Side-chain variants of a minibinder designed against interleukin-18

Target sequence, interleukin-18: MAAAPTENNYINFVEMTFIDDTLYFKAEDDDNLESDYFGKIELRLSILRNLNDQVLFVDRREQPVFEDMTDCDILGNEPRTTFEIYIYKDSQPRGLAVAISVKCEKYYTLSCENKNISFKEIHPPDNINETKSDIIFFQRAVPGHDDKRQFESSLYEGYFLACKKEKDLYKLTLKKQDDSRDKSIMFTVINKN

Starting sequence of the 90-residue binder: NDELVIVVELSEDMSFTFVVEIDDDGNLSMSVKDSDDDDDDTKVTILDQTSDDGTVFDVFLTDKDGDQKYIEFVFDKDGNFVSLLMFRLN

The site combined exposed backbone, hydrophobic patches and basic side chains. The binder's first strand paired with target Leu23, Phe25 and Ala27, and its seventh with target Asn9 and Ile11. Its middle strands covered the target loop from Lys89 to Leu96 and the stretch from Arg140 to Gly144, with target Arg149 and Arg181 also in reach. All structures and outcomes here were computed predictions, not measurements. Each mutant was made from the best design so far and compared with it.

Changing leucine 47 to phenylalanine was predicted to be severely damaging. Both side chains, on the fourth strand, rested against target Arg94, and binder Val5 even gained a backbone hydrogen bond to target Asp21. The ring may have fitted less well, but the contacts did not explain the loss.

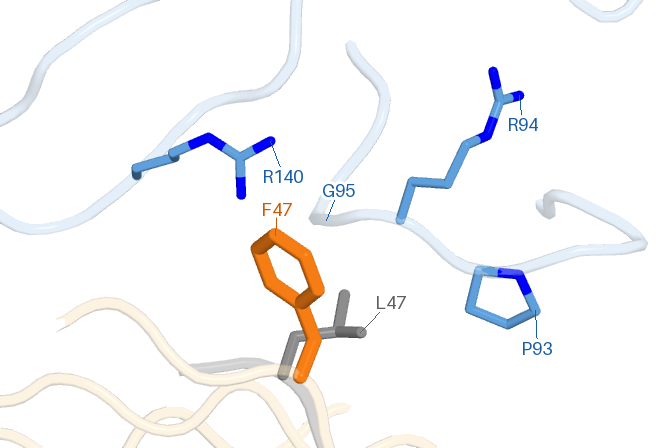
Leucine 47 to phenylalanine, with the old side chain in gray, the new one in orange, and target Pro93, Arg94, Gly95 and Arg140 in blue. The close-ups each come from a single predicted structure, whose polar contacts are dashed; only those that persist from model to model count as bonds in the text.

Lysine 69 to tryptophan, on the sixth strand, was predicted to be damaging. The indole kept the contact with target Ile11 and also reached target Leu33. Despite some gains elsewhere, binder Gly66 and Gln68 lost their hydrogen bonds to target Lys89 and Asp90, suggesting that the bulky ring had unsettled its own strand.

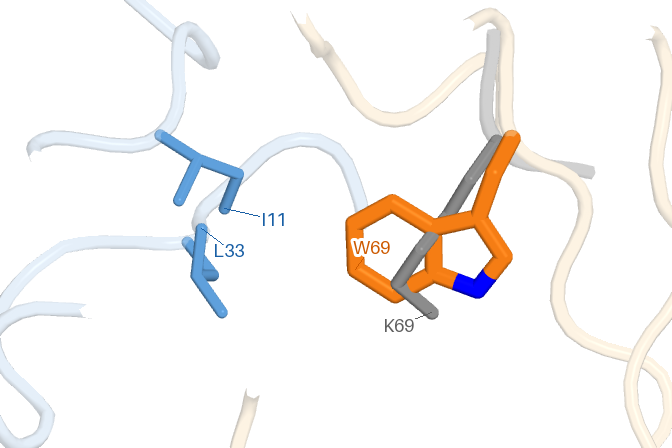
Lysine 69 to tryptophan, with target Ile11 and Leu33.

For leucine 10 to methionine, the predicted effect was advantageous, and the edit was carried forward. Either residue, on the first strand, only grazed target Ala27, so the contacts offered no reason for the gain.

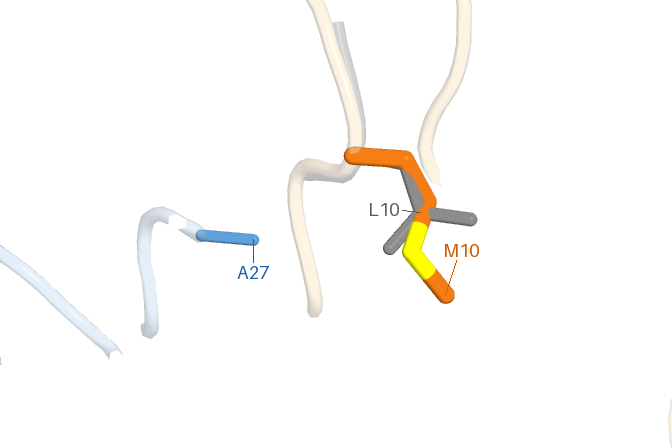
Leucine 10 to methionine, beside target Ala27.

On this Met10 design, leucine 85 to glutamate was predicted to be highly damaging. The leucine, on the seventh strand, had been in marginal contact with target Arg149. An acid might have been expected to pair with that arginine, but the mutant could not be placed reliably on the target, leaving the cause unclear.

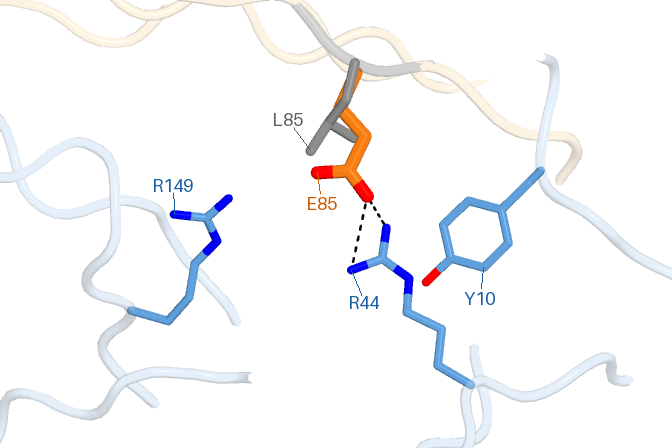
Leucine 85 to glutamate, with target Tyr10, Arg44 and Arg149.

The prediction for leucine 47 to threonine was severely damaging. Leucine had lain against target Arg94, whereas the shorter, polar threonine gave no dependable complex. Together with the phenylalanine result, this suggested a need for leucine's size and shape as well as its hydrophobicity.

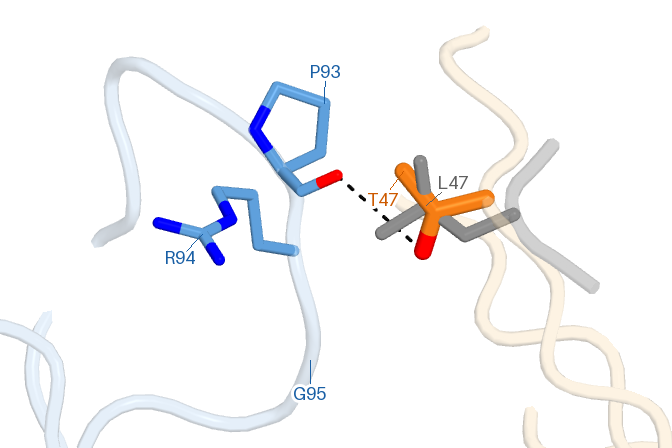
Leucine 47 to threonine, with target Pro93, Arg94 and Gly95.

A mutant combining leucine 47 to glutamate, glutamine 49 to tyrosine and asparagine 90 to leucine was predicted to be strongly damaging. Beforehand, binder Leu47 had touched target Arg94, binder Gln49 had touched target Pro143, and the binder's terminal Asn90 had met target Lys40, Ile41 and Lys89. The mutant's binding mode was too uncertain to interpret. Earlier results made position 47 a suspect, although the edits were not separated.

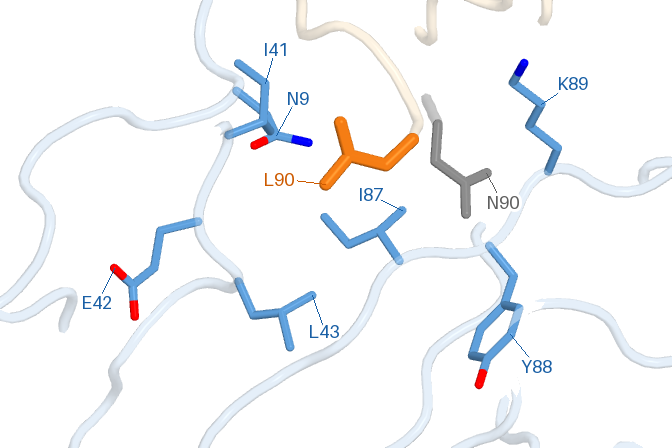
Asparagine 90 to leucine, with target residues including Asn9, Ile41, Ile87 and Lys89.

Together, valine 56 to alanine, aspartate 58 to alanine and methionine 86 to glutamine were predicted to be very damaging. On the fifth strand, Ala56 kept target Pro143 but lost target Ala141, and Ala58 gave up a faint contact with target Arg140. Binder Gln86 hydrogen-bonded to target Asp30, but methionine's packing against target Ile11 and Phe13 disappeared, as did the backbone pairing with Ile11. The new polar contacts probably could not offset these combined losses.

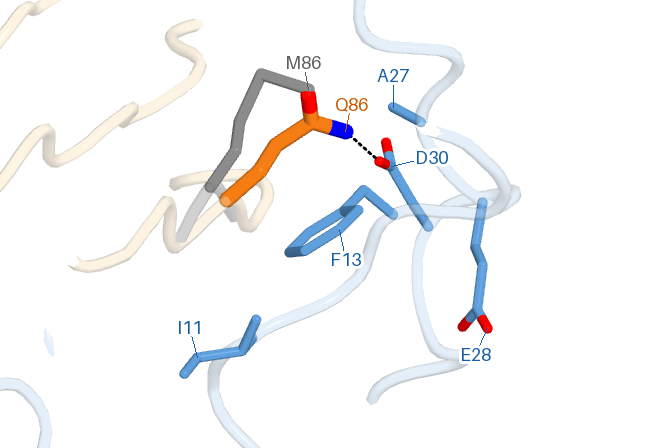
Methionine 86 to glutamine, with target Ile11, Phe13, Ala27, Glu28 and Asp30.

Methionine 10 to leucine, aspartate 58 to glutamate and tyrosine 70 to phenylalanine were jointly predicted to be advantageous, and all three were kept. Binder Glu58, one methylene longer than aspartate, formed a salt bridge with target Arg140. Binder Phe70 lay against target Leu96 as tyrosine had, and the restored Leu10 made no consistent target contact. The salt bridge was a plausible contributor, but no mutant isolated it.

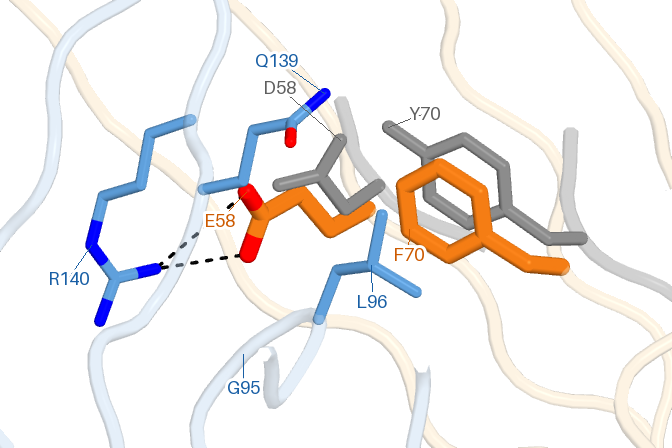
Aspartate 58 to glutamate and tyrosine 70 to phenylalanine, with target Gly95, Leu96, Gln139 and Arg140.

In this new background, leucine 85 to glutamate was predicted to be advantageous and joined the best design so far. Glutamate preserved leucine's packing against target Tyr10 and took over the salt bridge to target Arg149 from binder Glu72, which now hydrogen-bonded to the backbone of target Ala141. Binder Leu89 also gained contact with target Ile87. The same edit had been highly damaging alongside binder Met10, Asp58 and Tyr70, so its value appeared to depend on the surrounding sequence.

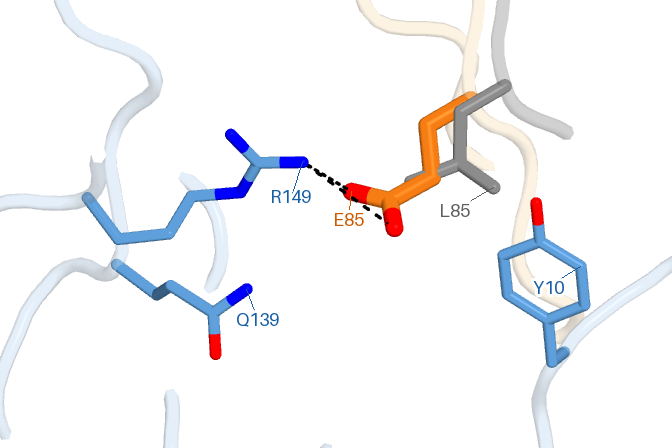
Leucine 85 to glutamate, with target Tyr10, Gln139 and Arg149.

Aspartate 67 to glutamate, on the sixth strand, was predicted to be tolerated, with essentially no change, and was not adopted. The salt bridge to target Lys89 dwindled to a glancing contact, implying that this charge pair contributed little.

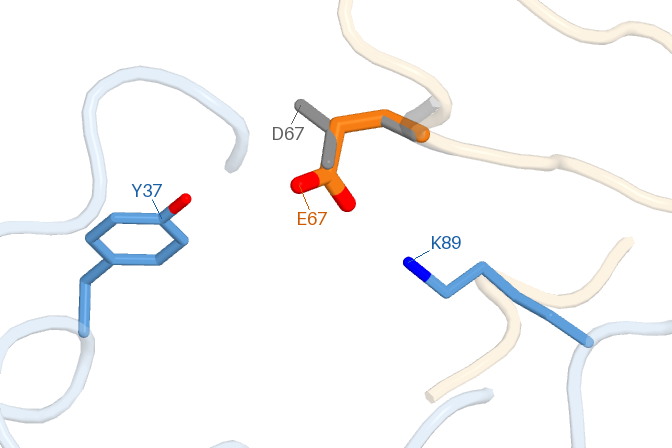
Aspartate 67 to glutamate, with target Tyr37 and Lys89.

The combination of glutamate 9 to arginine, leucine 10 to phenylalanine and leucine 89 to phenylalanine was predicted to be damaging. Both rings added packing, binder Phe10 against target Ala27 and binder Phe89 against target Tyr88 and Leu96. Binder Arg9 kept its backbone pairing but lost contact with target Lys26, perhaps through charge repulsion, and binder Arg88 lost its salt bridge to target Asp30. These losses may have outweighed the added hydrophobic contact.

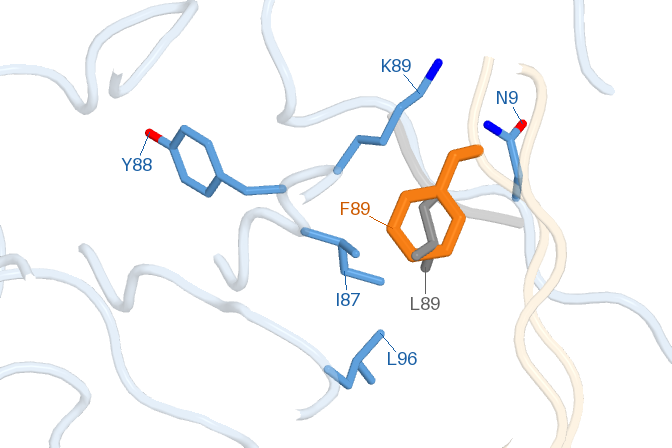
Leucine 89 to phenylalanine, with target Asn9, Ile87, Tyr88, Lys89 and Leu96.

Made together, valine 5 to threonine, valine 82 to glutamine and glutamate 85 to glutamine were predicted to be tolerated, leaving the best design so far unchanged. Binder Thr5 extended the backbone pairing to target Asp21, and binder Gln82 added hydrogen bonds to the backbone of target Gly144 and His145. Neutral Gln85 still touched target Tyr10, while the salt bridge to target Arg149 returned to binder Glu72. Gains and losses may have cancelled.

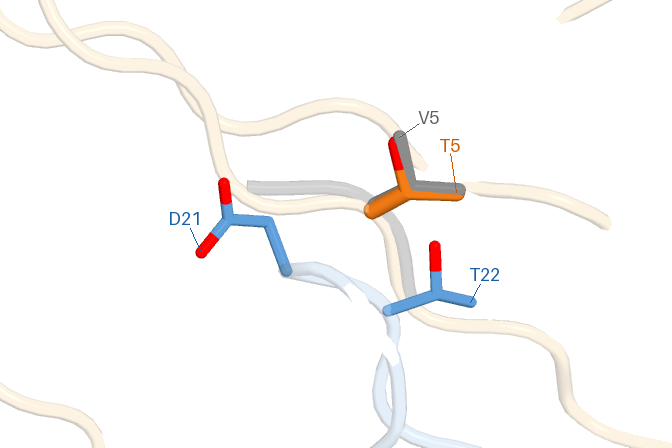
Valine 5 to threonine, with target Asp21 and Thr22.

For glutamine 49 to isoleucine, aspartate 67 to asparagine and phenylalanine 70 to tyrosine, the joint prediction was damaging. Binder Ile49 stayed against target Arg140 but could not supply glutamine's hydrogen bond to the backbone of target Ala141. Binder Asn67 lost the salt bridge to target Lys89, while binder Tyr70 still met target Leu96. Since losing that bridge had been tolerated earlier, position 49 was a likelier cause, though the tyrosine hydroxyl could not be excluded.

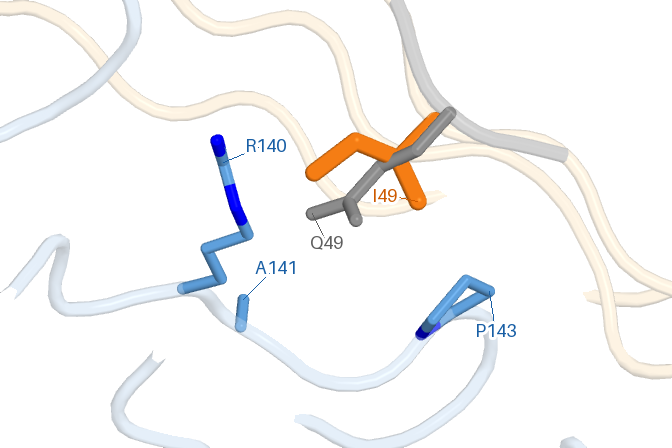
Glutamine 49 to isoleucine, with target Arg140, Ala141 and Pro143.

On its own, glutamine 49 to lysine was predicted to be damaging. This fourth-strand position lost both its packing against target Arg140 and its hydrogen bond to target Ala141, and now held a positive charge near the arginine. A neutral amide seemed better suited to this basic patch.

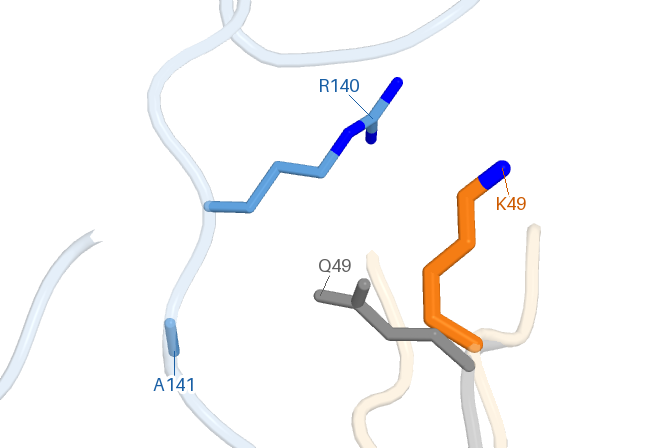
Glutamine 49 to lysine, with target Arg140 and Ala141.

Changing glutamine 68 to arginine was predicted to be severely damaging. The hydrogen bond to the backbone of target Asp90 survived, but packing against target Lys89 did not, and binder Gly66 lost its hydrogen bond to that lysine. Binder Phe87 and Leu89 also lost contacts, while new ones appeared on the fourth and fifth strands. A larger, positive side chain beside the target lysine may have shifted the sheet.

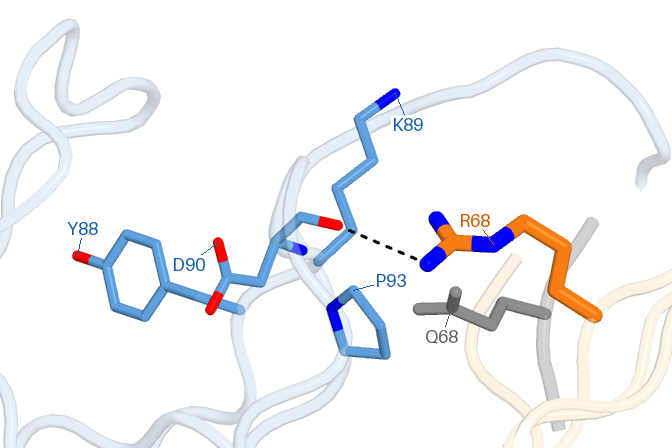
Glutamine 68 to arginine, with target Tyr88, Lys89, Asp90 and Pro93.

A mutant carrying valine 7 to phenylalanine, aspartate 67 to methionine and aspartate 76 to proline was predicted to be highly damaging. Binder Val7 had paired with target Leu23 and Phe25 and leaned on target Tyr24. Binder Asp67 had bridged to target Lys89, and binder Asp76, in a loop, had brushed target Gly144. No trustworthy complex emerged, so crowding of the strand pair by phenylalanine and loop strain from proline remained conjectures.

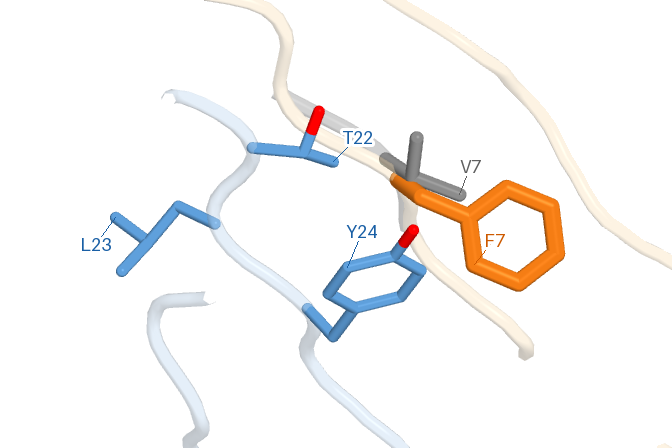
Valine 7 to phenylalanine, with target Thr22, Leu23 and Tyr24.

Aspartate 53 to valine, in a binder loop, was predicted to be tolerated but brought no gain and was not kept. Valine stayed against target Arg181 without the salt bridge. The neighbouring binder Asp52 took up that bridge and hydrogen-bonded to target Ser180, which probably compensated.

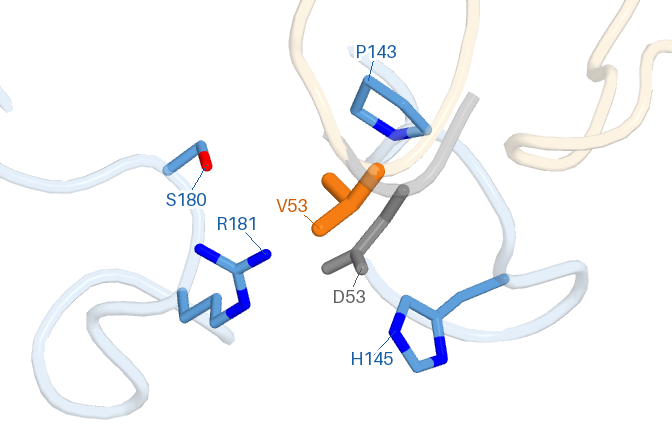
Aspartate 53 to valine, with target Pro143, His145, Ser180 and Arg181.

The best design overall carried aspartate 58 to glutamate, tyrosine 70 to phenylalanine and leucine 85 to glutamate. It was predicted to bind far better than the start, with a confidently modelled interface.

Final sequence: NDELVIVVELSEDMSFTFVVEIDDDGNLSMSVKDSDDDDDDTKVTILDQTSDDGTVFEVFLTDKDGDQKFIEFVFDKDGNFVSLEMFRLN

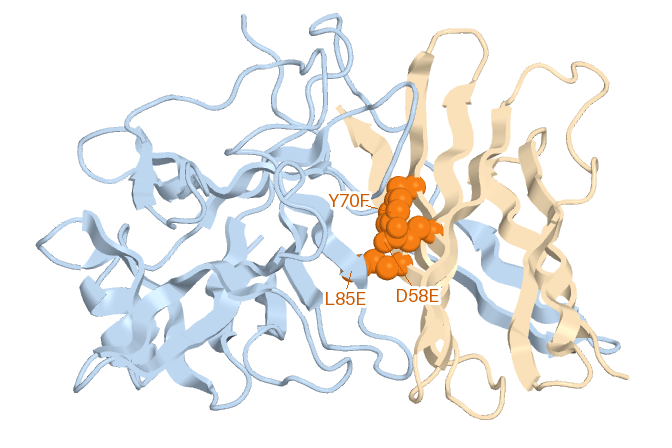
The final complex, with the target in pale blue, the binder in pale orange and the side chains that differ from the start as orange spheres.

Overall, the predictions favored a binder anchored by backbone pairing, through positions 5, 7 and 9 to target Leu23, Phe25 and Ala27, and through positions 86, 88 and 90 to target Ile11, Asn9, Ile87 and Lys89. Among hydrophobic side chains, the clearest preference was for binder Leu47 against target Arg94. Binder Val7, Val56, Phe70 and Met86 also supplied nonpolar packing, though their support came only from combined edits. Neutral, hydrogen-bonding glutamines were favored at binder positions 49 and 68. So were glutamates reaching target Arg140 and Arg149 from positions 58 and 85, the first as part of a group of edits and the second only after that group was in place. The salt bridges from binder positions 53 and 67 appeared dispensable. The predictions disfavored positive charge at binder positions 49 and 68, tryptophan at 69, and either an aromatic or a small polar residue at 47.